The target is the ribosomal protein S18 acetylase RimI-like enzyme from Bacillota.

Target sequence: MKIRRIQEADLWTVAYIIRRNLDEVMAEQHSPAVIEKYKNQNTQEKLLKQMDWKEIYVVEDHSGIIATGAIASFGGQNKPRYSISNFFVKPELQHKGVGKLLMEHLLNEARKKNALTLHVPSSNNAVAFYEKMGFVTDKIQDDREDEITWLTMAMK

Starting minibinder, 64 residues: PELFRQEAEKLIEKAGFFPDDPETQALVAELEAALERDGPSDELSPEANEIARRLFSAIFSRGL

Predicted complex (target, then binder):
Amino acid sequence: MKIRRIQEADLWTVAYIIRRNLDEVMAEQHSPAVIEKYKNQNTQEKLLKQMDWKEIYVVEDHSGIIATGAIASFGGQNKPRYSISNFFVKPELQHKGVGKLLMEHLLNEARKKNALTLHVPSSNNAVAFYEKMGFVTDKIQDDREDEITWLTMAMK
Amino acid sequence: PELFRQEAEKLIEKAGFFPDDPETQALVAELEAALERDGPSDELSPEANEIARRLFSAIFSRGL
Repeated sequence: MKIRRIQEADLWTVAYIIRRNLDEVMAEQHSPAVIEKYKNQNTQEKLLKQMDWKEIYVVEDHSGIIATGAIASFGGQNKPRYSISNFFVKPELQHKGVGKLLMEHLLNEARKKNALTLHVPSSNNAVAFYEKMGFVTDKIQDDREDEITWLTMAMK
Repeated sequence: PELFRQEAEKLIEKAGFFPDDPETQALVAELEAALERDGPSDELSPEANEIARRLFSAIFSRGL
């Protein structure tokens, strides 16, 4: 398996992986309104715009792209904080170590950037995964209408 | 997450990638007004911080 930066040619496949996760995984634990909102926010066009301010990675194997995940700065200079987003594995390849492999790559990128903290907006189905990776559920949650749980990891 | 002023200002800049999103642009206008009322402090008032969190969510949560 190879991890690399996304290219424009990958956008259709990445959007498709995201849509499959929304329909096949997240839809079981999230309202239709939230699912529809995230579909509209992660079209090819929207992902192209996100490339301008997020570092988007893909995991590639012999079959093609099987996972995606992004890291982006909050923009602070003195306290460098980063967020992970668009973290998805093909539904049929979940629970097989692909997510851990990609997360370890993103953690390494965060360390290279001297990140103080790393933040992730989690769907209900993913909270346990992030906790296993060392994220801690934030004490104060402010996105419950969008059905998001924020977690944070303090970097060394 | 709670934000510092510099992070909120960068968030407004990033919101420029979504000019056709009324929710995002309304939050930008609210945040700019709150920052003007608060003056130049590194810490955000509770009001400004709440608006910044909503804008942060609108931009970053687009890629759960």

Every structure here is a prediction, and every statement about binding is inferred from those predictions, not measured.

## Mutant 1: G63V

G63 sits in the binder's C-terminal loop. The starting design, the first incumbent, cannot be placed reliably on the target, so its contacts are unknown. Following G63V, the binder is predicted to bind more weakly. The mutant's placement is also uncertain, leaving no contacts to explain the result.

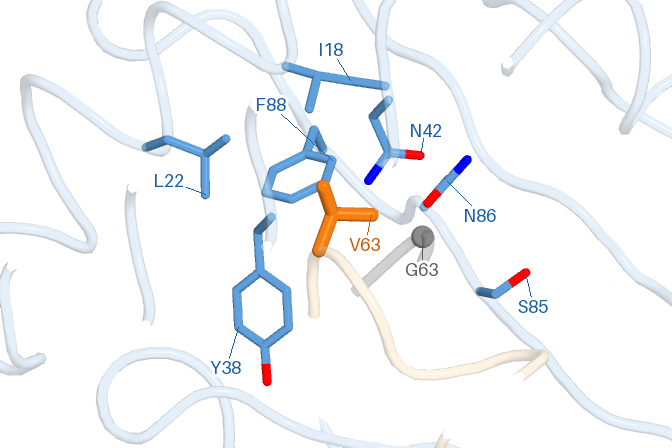
G63V, with the old residue in gray, the new one in orange, and target residues including Y38, N42 and N86 in blue. In every panel, a dashed line is a polar contact in that particular model; the text counts only contacts that most of the models share.

## Mutant 2: R62E

This substitution reverses the charge of binder R62, which lies in the same loop and has no assignable partners. With R62E, the modelled complex seems more loosely bound. E62 cannot be located on the target either, so any role for charge is conjecture.

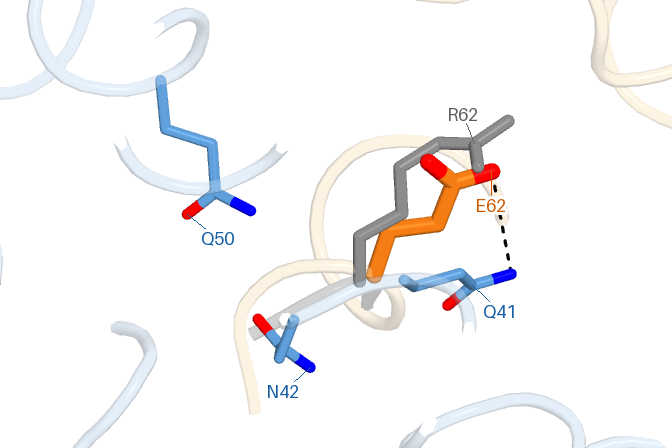
R62E, with target Q41, N42 and Q50.

## Mutant 3: P1K

P1 opens the binder's N-terminal loop, and what it touches is unknown. If P1K is engineered into the binder, the target is expected to find it a looser partner. The lysine adds a flexible, positively charged side chain, but no dependable arrangement emerges to show its effect.

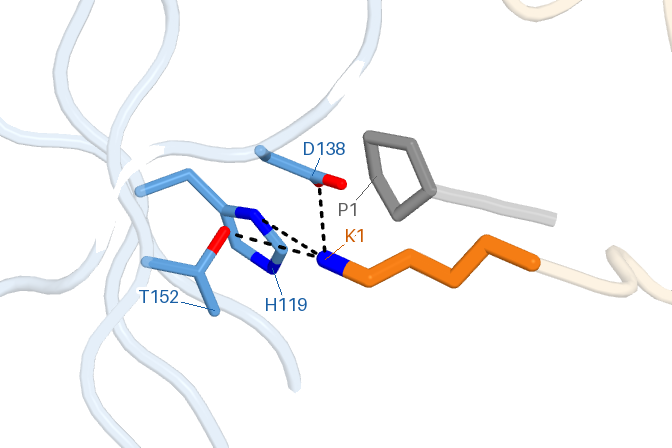
P1K, with the old binder laid onto the new pose beside target H119, D138 and T152.

## Mutant 4: K14S

Binder K14, in helix 1, has no established contacts. In the prediction, it seems that the K14S variant binds less strongly than the incumbent. Serine gives up both reach and charge, and the complex is too poorly defined to say which matters.

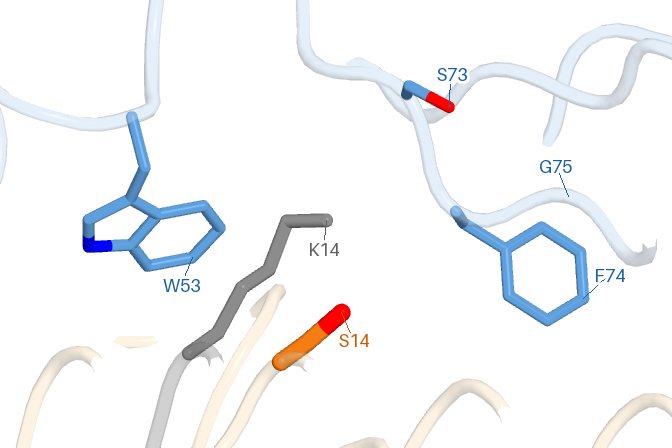
K14S, with target W53, S73, F74 and G75.

## Mutant 5: R62W

A large aromatic replaces binder R62, the loop arginine with undetermined partners. Following R62W, the binder is predicted to bind about as strongly as before. W62 rests against target Y38 and Q41, and its backbone hydrogen-bonds to that of target N86. These contacts bring no clear advantage, and the substitution is not kept.

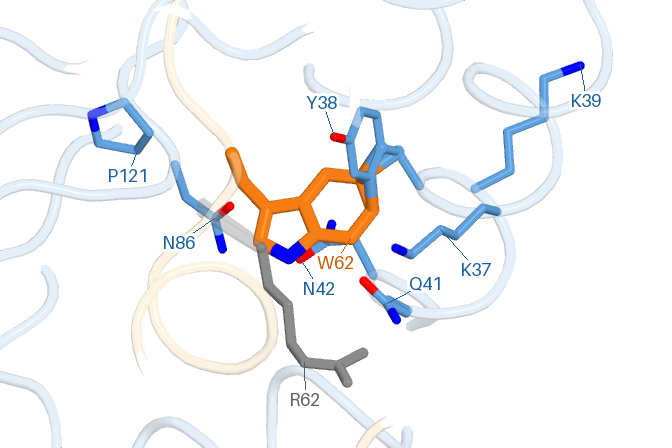
R62W, with the old binder laid onto the new pose near target Y38, Q41 and N86.

## Mutant 6: I59M

Binder I59 lies in helix 3, with no trustworthy contacts in the incumbent. With I59M, the computed complex seems more loosely bound. Methionine is still hydrophobic, though unbranched and more flexible. The docking remains uncertain and offers no explanation.

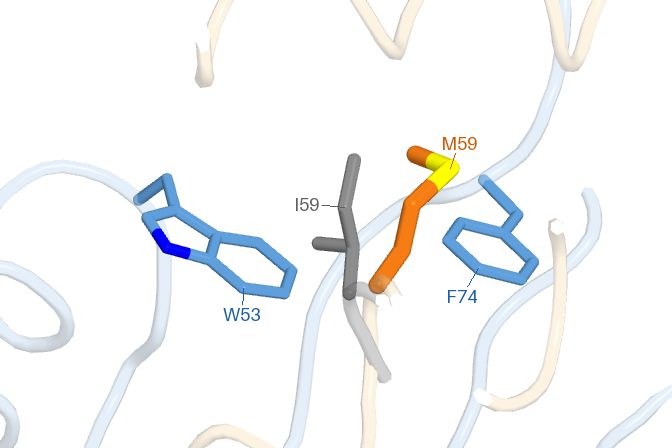
I59M, with target W53 and F74.

## Mutant 7: F4E

An acid replaces binder F4, an N-terminal loop aromatic whose partners are unknown. If F4E is introduced, the target is predicted to find the binder an essentially unchanged partner. E4 lies against target K79, but the opposite charges yield no evident gain. The starting design remains the incumbent.

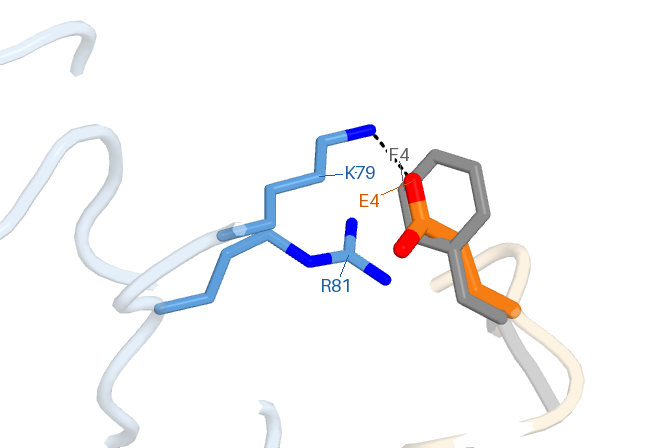
F4E, with target K79 and R81.

## Mutant 8: E7T

Binder E7 is in helix 1, and its contacts cannot be read from the incumbent. It seems from the model that the E7T variant binds less strongly. Threonine removes a charge and generally suits helices less well, but without a settled pose neither can be identified as the cause.

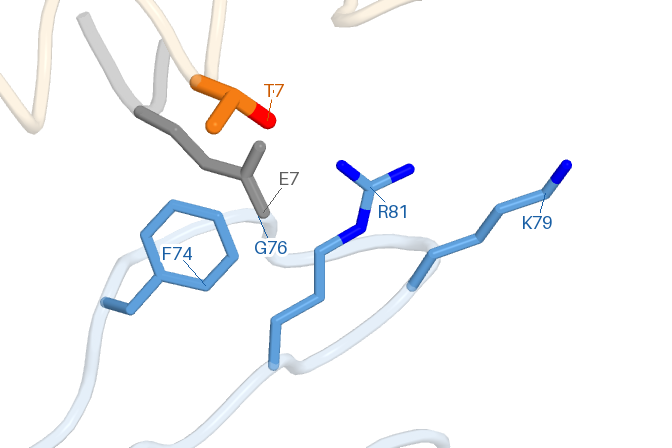
E7T, with target F74, G76, K79 and R81.

## Mutant 9: I59L

Leucine moves the side-chain branch of binder I59, in helix 3, whose partners are undefined. Following I59L, the binder is expected to bind more weakly. Its position on the target stays unresolved, so the cost of this conservative change goes unexplained.

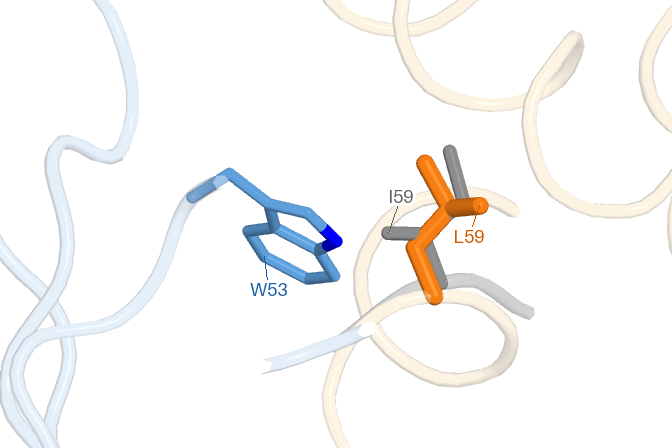
I59L, with target W53.

## Mutant 10: G63Q

A polar side chain is added at binder G63, the loop glycine without known contacts. With G63Q, the predicted complex seems more loosely bound. No reliable contacts emerge. Since valine also loses ground, the loop may need glycine's small size or backbone freedom.

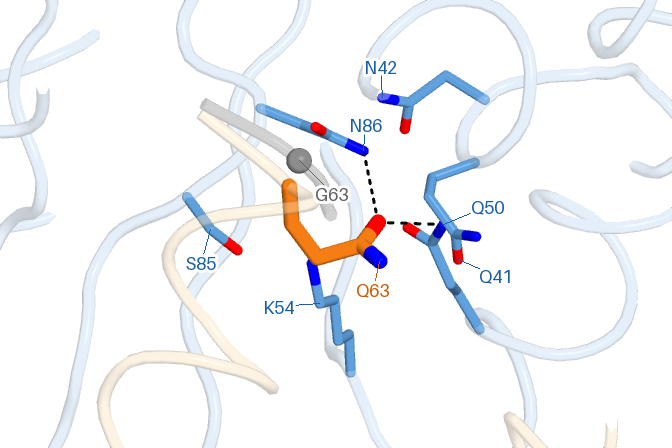
G63Q, with target Q41, N42, S85 and N86.

## Mutant 11: P1M

Methionine replaces binder P1, the terminal proline with no assigned partners. If P1M is engineered into the binder, the target is predicted to find it a tighter partner. The complex now has a credible pose, with M1 nestled against target F74, H119 and Q141. Lysine is also long but fares worse, which suggests that this partly aromatic patch prefers a nonpolar chain. The P1M mutant becomes the incumbent.

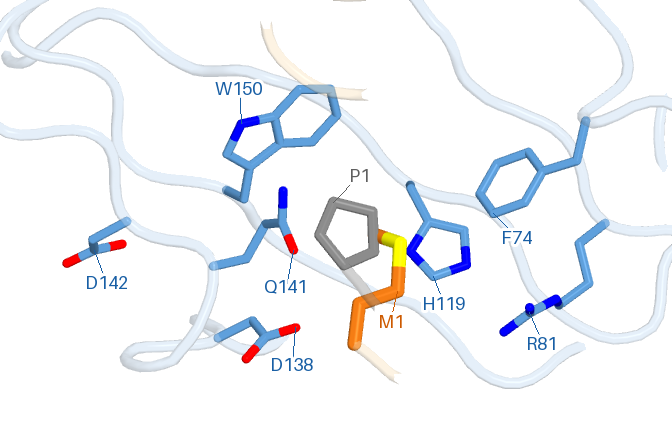
P1M, with target residues including F74, H119 and Q141.

## Mutant 12: F56M

Binder F56, in helix 3, packs against target F74 and W150. It seems that the F56M variant, as modelled, binds less strongly than the incumbent. The binder can no longer be placed with confidence, so the phenyl ring may help anchor it against those target aromatics.

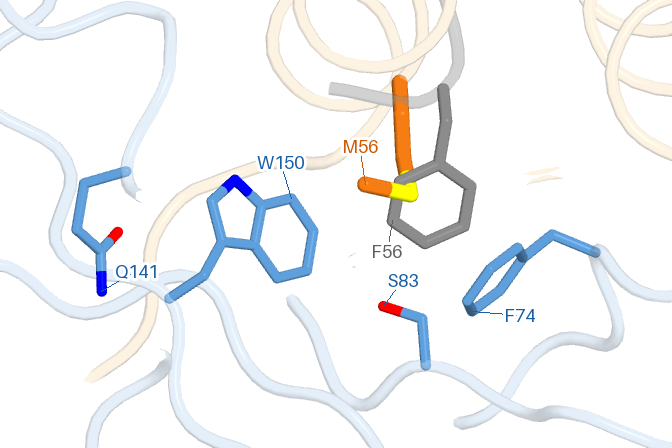
F56M, with target F74, S83, Q141 and W150.

## Mutant 13: I59F

In the incumbent, binder I59 leans on target W53 from helix 3. Following I59F, the binder is predicted to bind about as strongly as before. F59 keeps that contact and adds a hydrogen bond from its backbone to target K54. Binder R53 gains packing and a salt bridge with target D142 but loses contacts with target I140 and Q141. These changes may cancel out, and I59 stays.

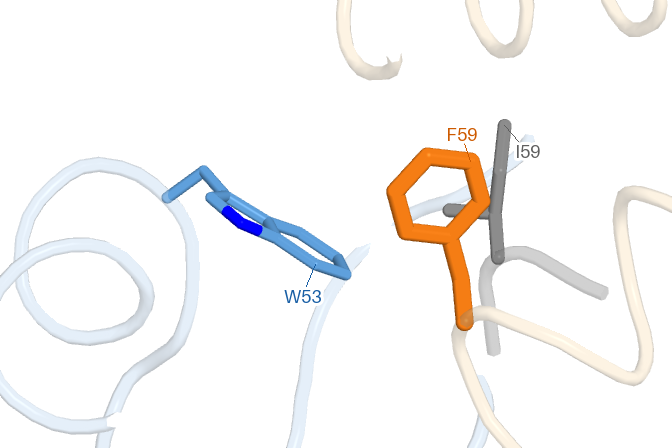
I59F, with target W53.

## Mutant 14: R53K

Binder R53, in helix 3, hydrogen-bonds to the backbones of target I140 and Q141. It also packs against Q141 and bonds to it through its own backbone. With R53K, the modelled complex seems more loosely bound. K53 retains only the bond to I140, while binder E7 gains contact with target R81. As the charge is preserved, the loss probably reflects arginine's broader hydrogen-bonding group.

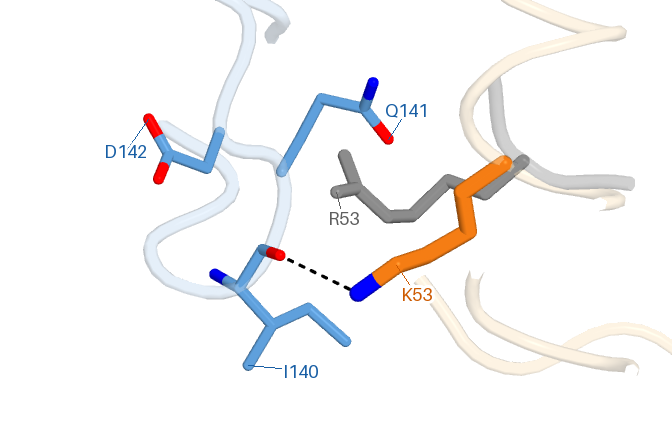
R53K, with target I140, Q141 and D142.

## Mutant 15: K10N

Binder K10, in helix 1, rests against G75 in a target loop. If K10N is built into the binder, the target is predicted to find it a far tighter partner. N10 hydrogen-bonds to the backbones of target F74 and G75, and its short amide likely fits this loop better than a long lysine.

Elsewhere, the backbone of binder M1 gains a hydrogen bond to target D138, and binder F56 reaches target S83. Binder R53 trades its hydrogen bond to target I140 for packing. K10N joins P1M in the incumbent.

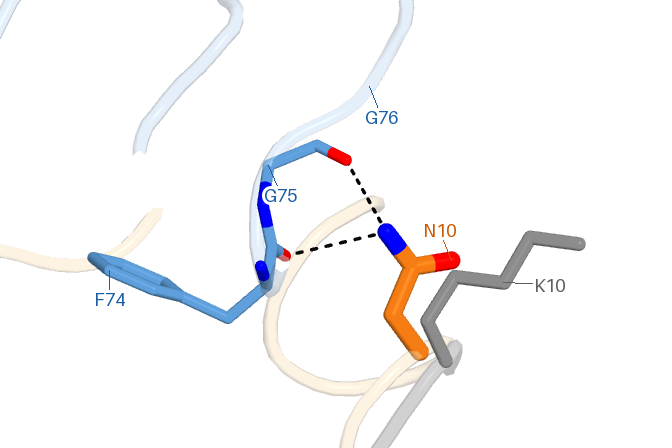
K10N, with target F74, G75 and G76.

## Mutant 16: F56I

Binder F56 now touches target F74, S83, Q141 and W150 from helix 3. In the prediction, it seems that the F56I variant binds far less strongly than the incumbent. I56 keeps only F74 and W150. Binder L3 and E7 lose target F74, and binder M1 loses its bond to target D138. Together with F56M, this suggests that hydrophobicity alone cannot replace the ring's size and flat shape.

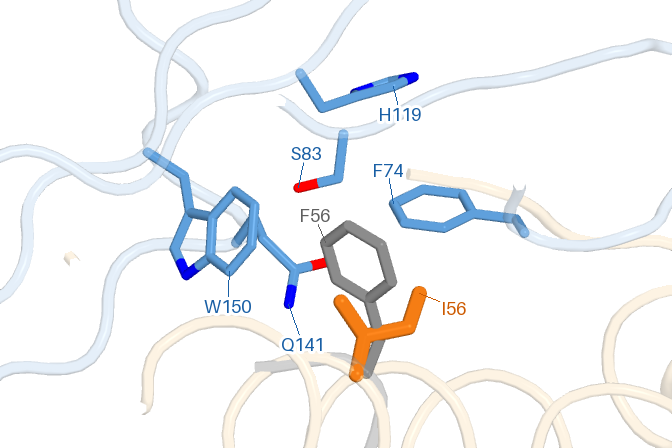
F56I, with target F74, S83, H119, Q141 and W150.

## Mutant 17: G63L

In the incumbent's C-terminal loop, the backbone of G63 hydrogen-bonds to target N86. Following G63L, the binder is predicted to bind much more weakly. It no longer has a well-defined place on the target. Valine, glutamine and leucine all fare worse here, consistent with a need for glycine's compactness or flexibility.

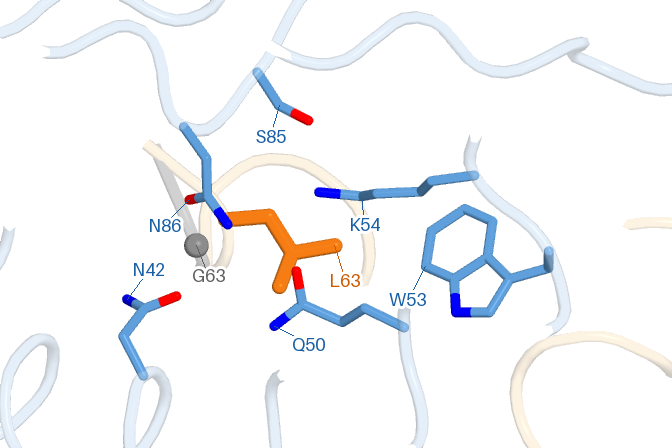
G63L, with target residues including N42, S85 and N86.

## Mutant 18: I59H

Histidine replaces binder I59, which contacts target W53 from helix 3. With I59H, the computed complex seems far more loosely bound. H59 still touches W53 and its backbone bonds to target K54, but the pose shifts. Binder F18 loses target W53, and binder R53 loses its backbone bond to target Q141.

Binder M1, F4 and R53 gain contacts with target W150, R81 and D142, respectively, and binder E23 escapes the like charge of target D146, yet these changes do not compensate. Since phenylalanine is tolerated in an earlier background, histidine's polarity is a likelier cause than its ring.

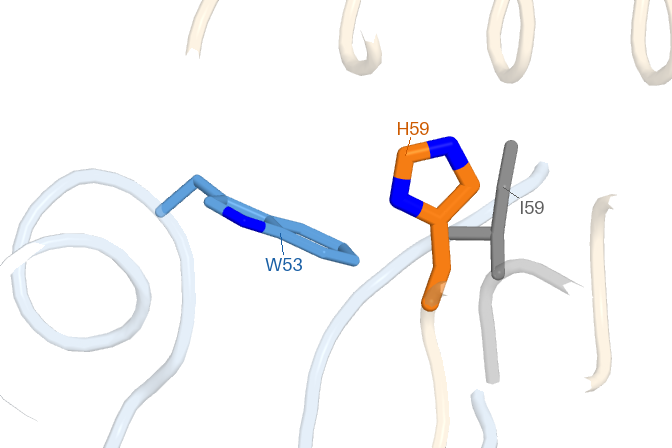
I59H, with target W53.

## Mutant 19: S61G

Binder S61, at the end of helix 3, sits against target P121, I148 and W150. If S61G is engineered into the binder, the target is expected to find it a tighter partner. G61 only grazes those residues. However, binder S57 gains packing and a hydrogen bond with target D143, and the backbone of binder G63 bonds to target N42. Removing the side chain may let its neighbours settle more favorably. S61G is carried forward.

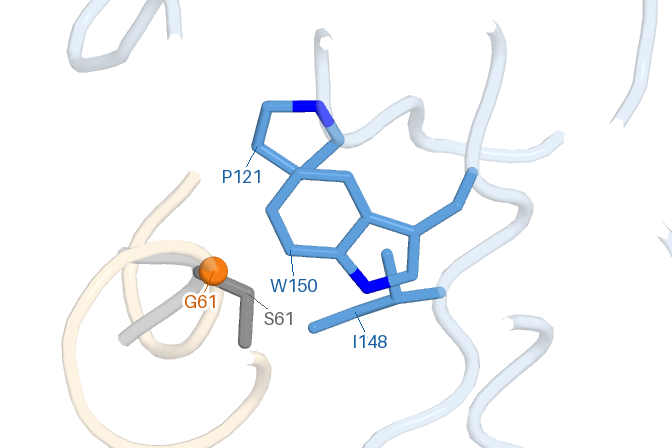
S61G, with target P121, I148 and W150.

## The final incumbent

The highest-ranked design of the series is P1M+K10N+S61G. It is predicted to bind far better than the starting design, and its interface is modelled with confidence.

Final sequence: MELFRQEAENLIEKAGFFPDDPETQALVAELEAALERDGPSDELSPEANEIARRLFSAIFGRGL

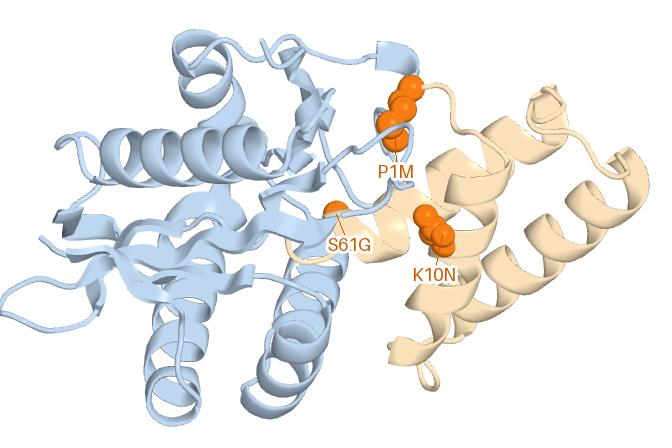
The whole final complex, with the target in pale blue, the binder in pale orange and the P1M+K10N+S61G positions as orange spheres.

## What this target wants from a binder

The predictions favor a hydrophobic face against target W53, F74 and W150. Binder F56 and F60 cover F74 and W150, while binder K14, F17, F18, I59 and F60 gather around W53. Position 56 does best with phenylalanine. Position 59 accepts isoleucine or phenylalanine, whereas methionine and leucine fare worse in the starting background, so shape appears to matter too. Binder F17, F18 and F60 are never varied, so their roles rest on contacts alone. The same holds for binder L64, which lies among target M26, Y38, F88 and P121.

Around that core, the predictions favor nonpolar methionine at binder position 1, asparagine at 10 to hydrogen-bond with the target's loop backbone, and arginine at 53 beside target I140 and Q141. Glycine is preferred at binder positions 61 and 63, probably to let the C-terminal end fit closely.

They disfavor lysine at binder positions 1 and 53, loss of the ring at 56, histidine at 59 and every side chain tried at 63. E7T, K14S and R62E also lower predicted binding, although in poorly defined complexes. The final model gives plausible grounds for keeping those residues: binder K14 packs against target W53, and binder E7 and R62 form salt bridges with target R81 and D146, respectively.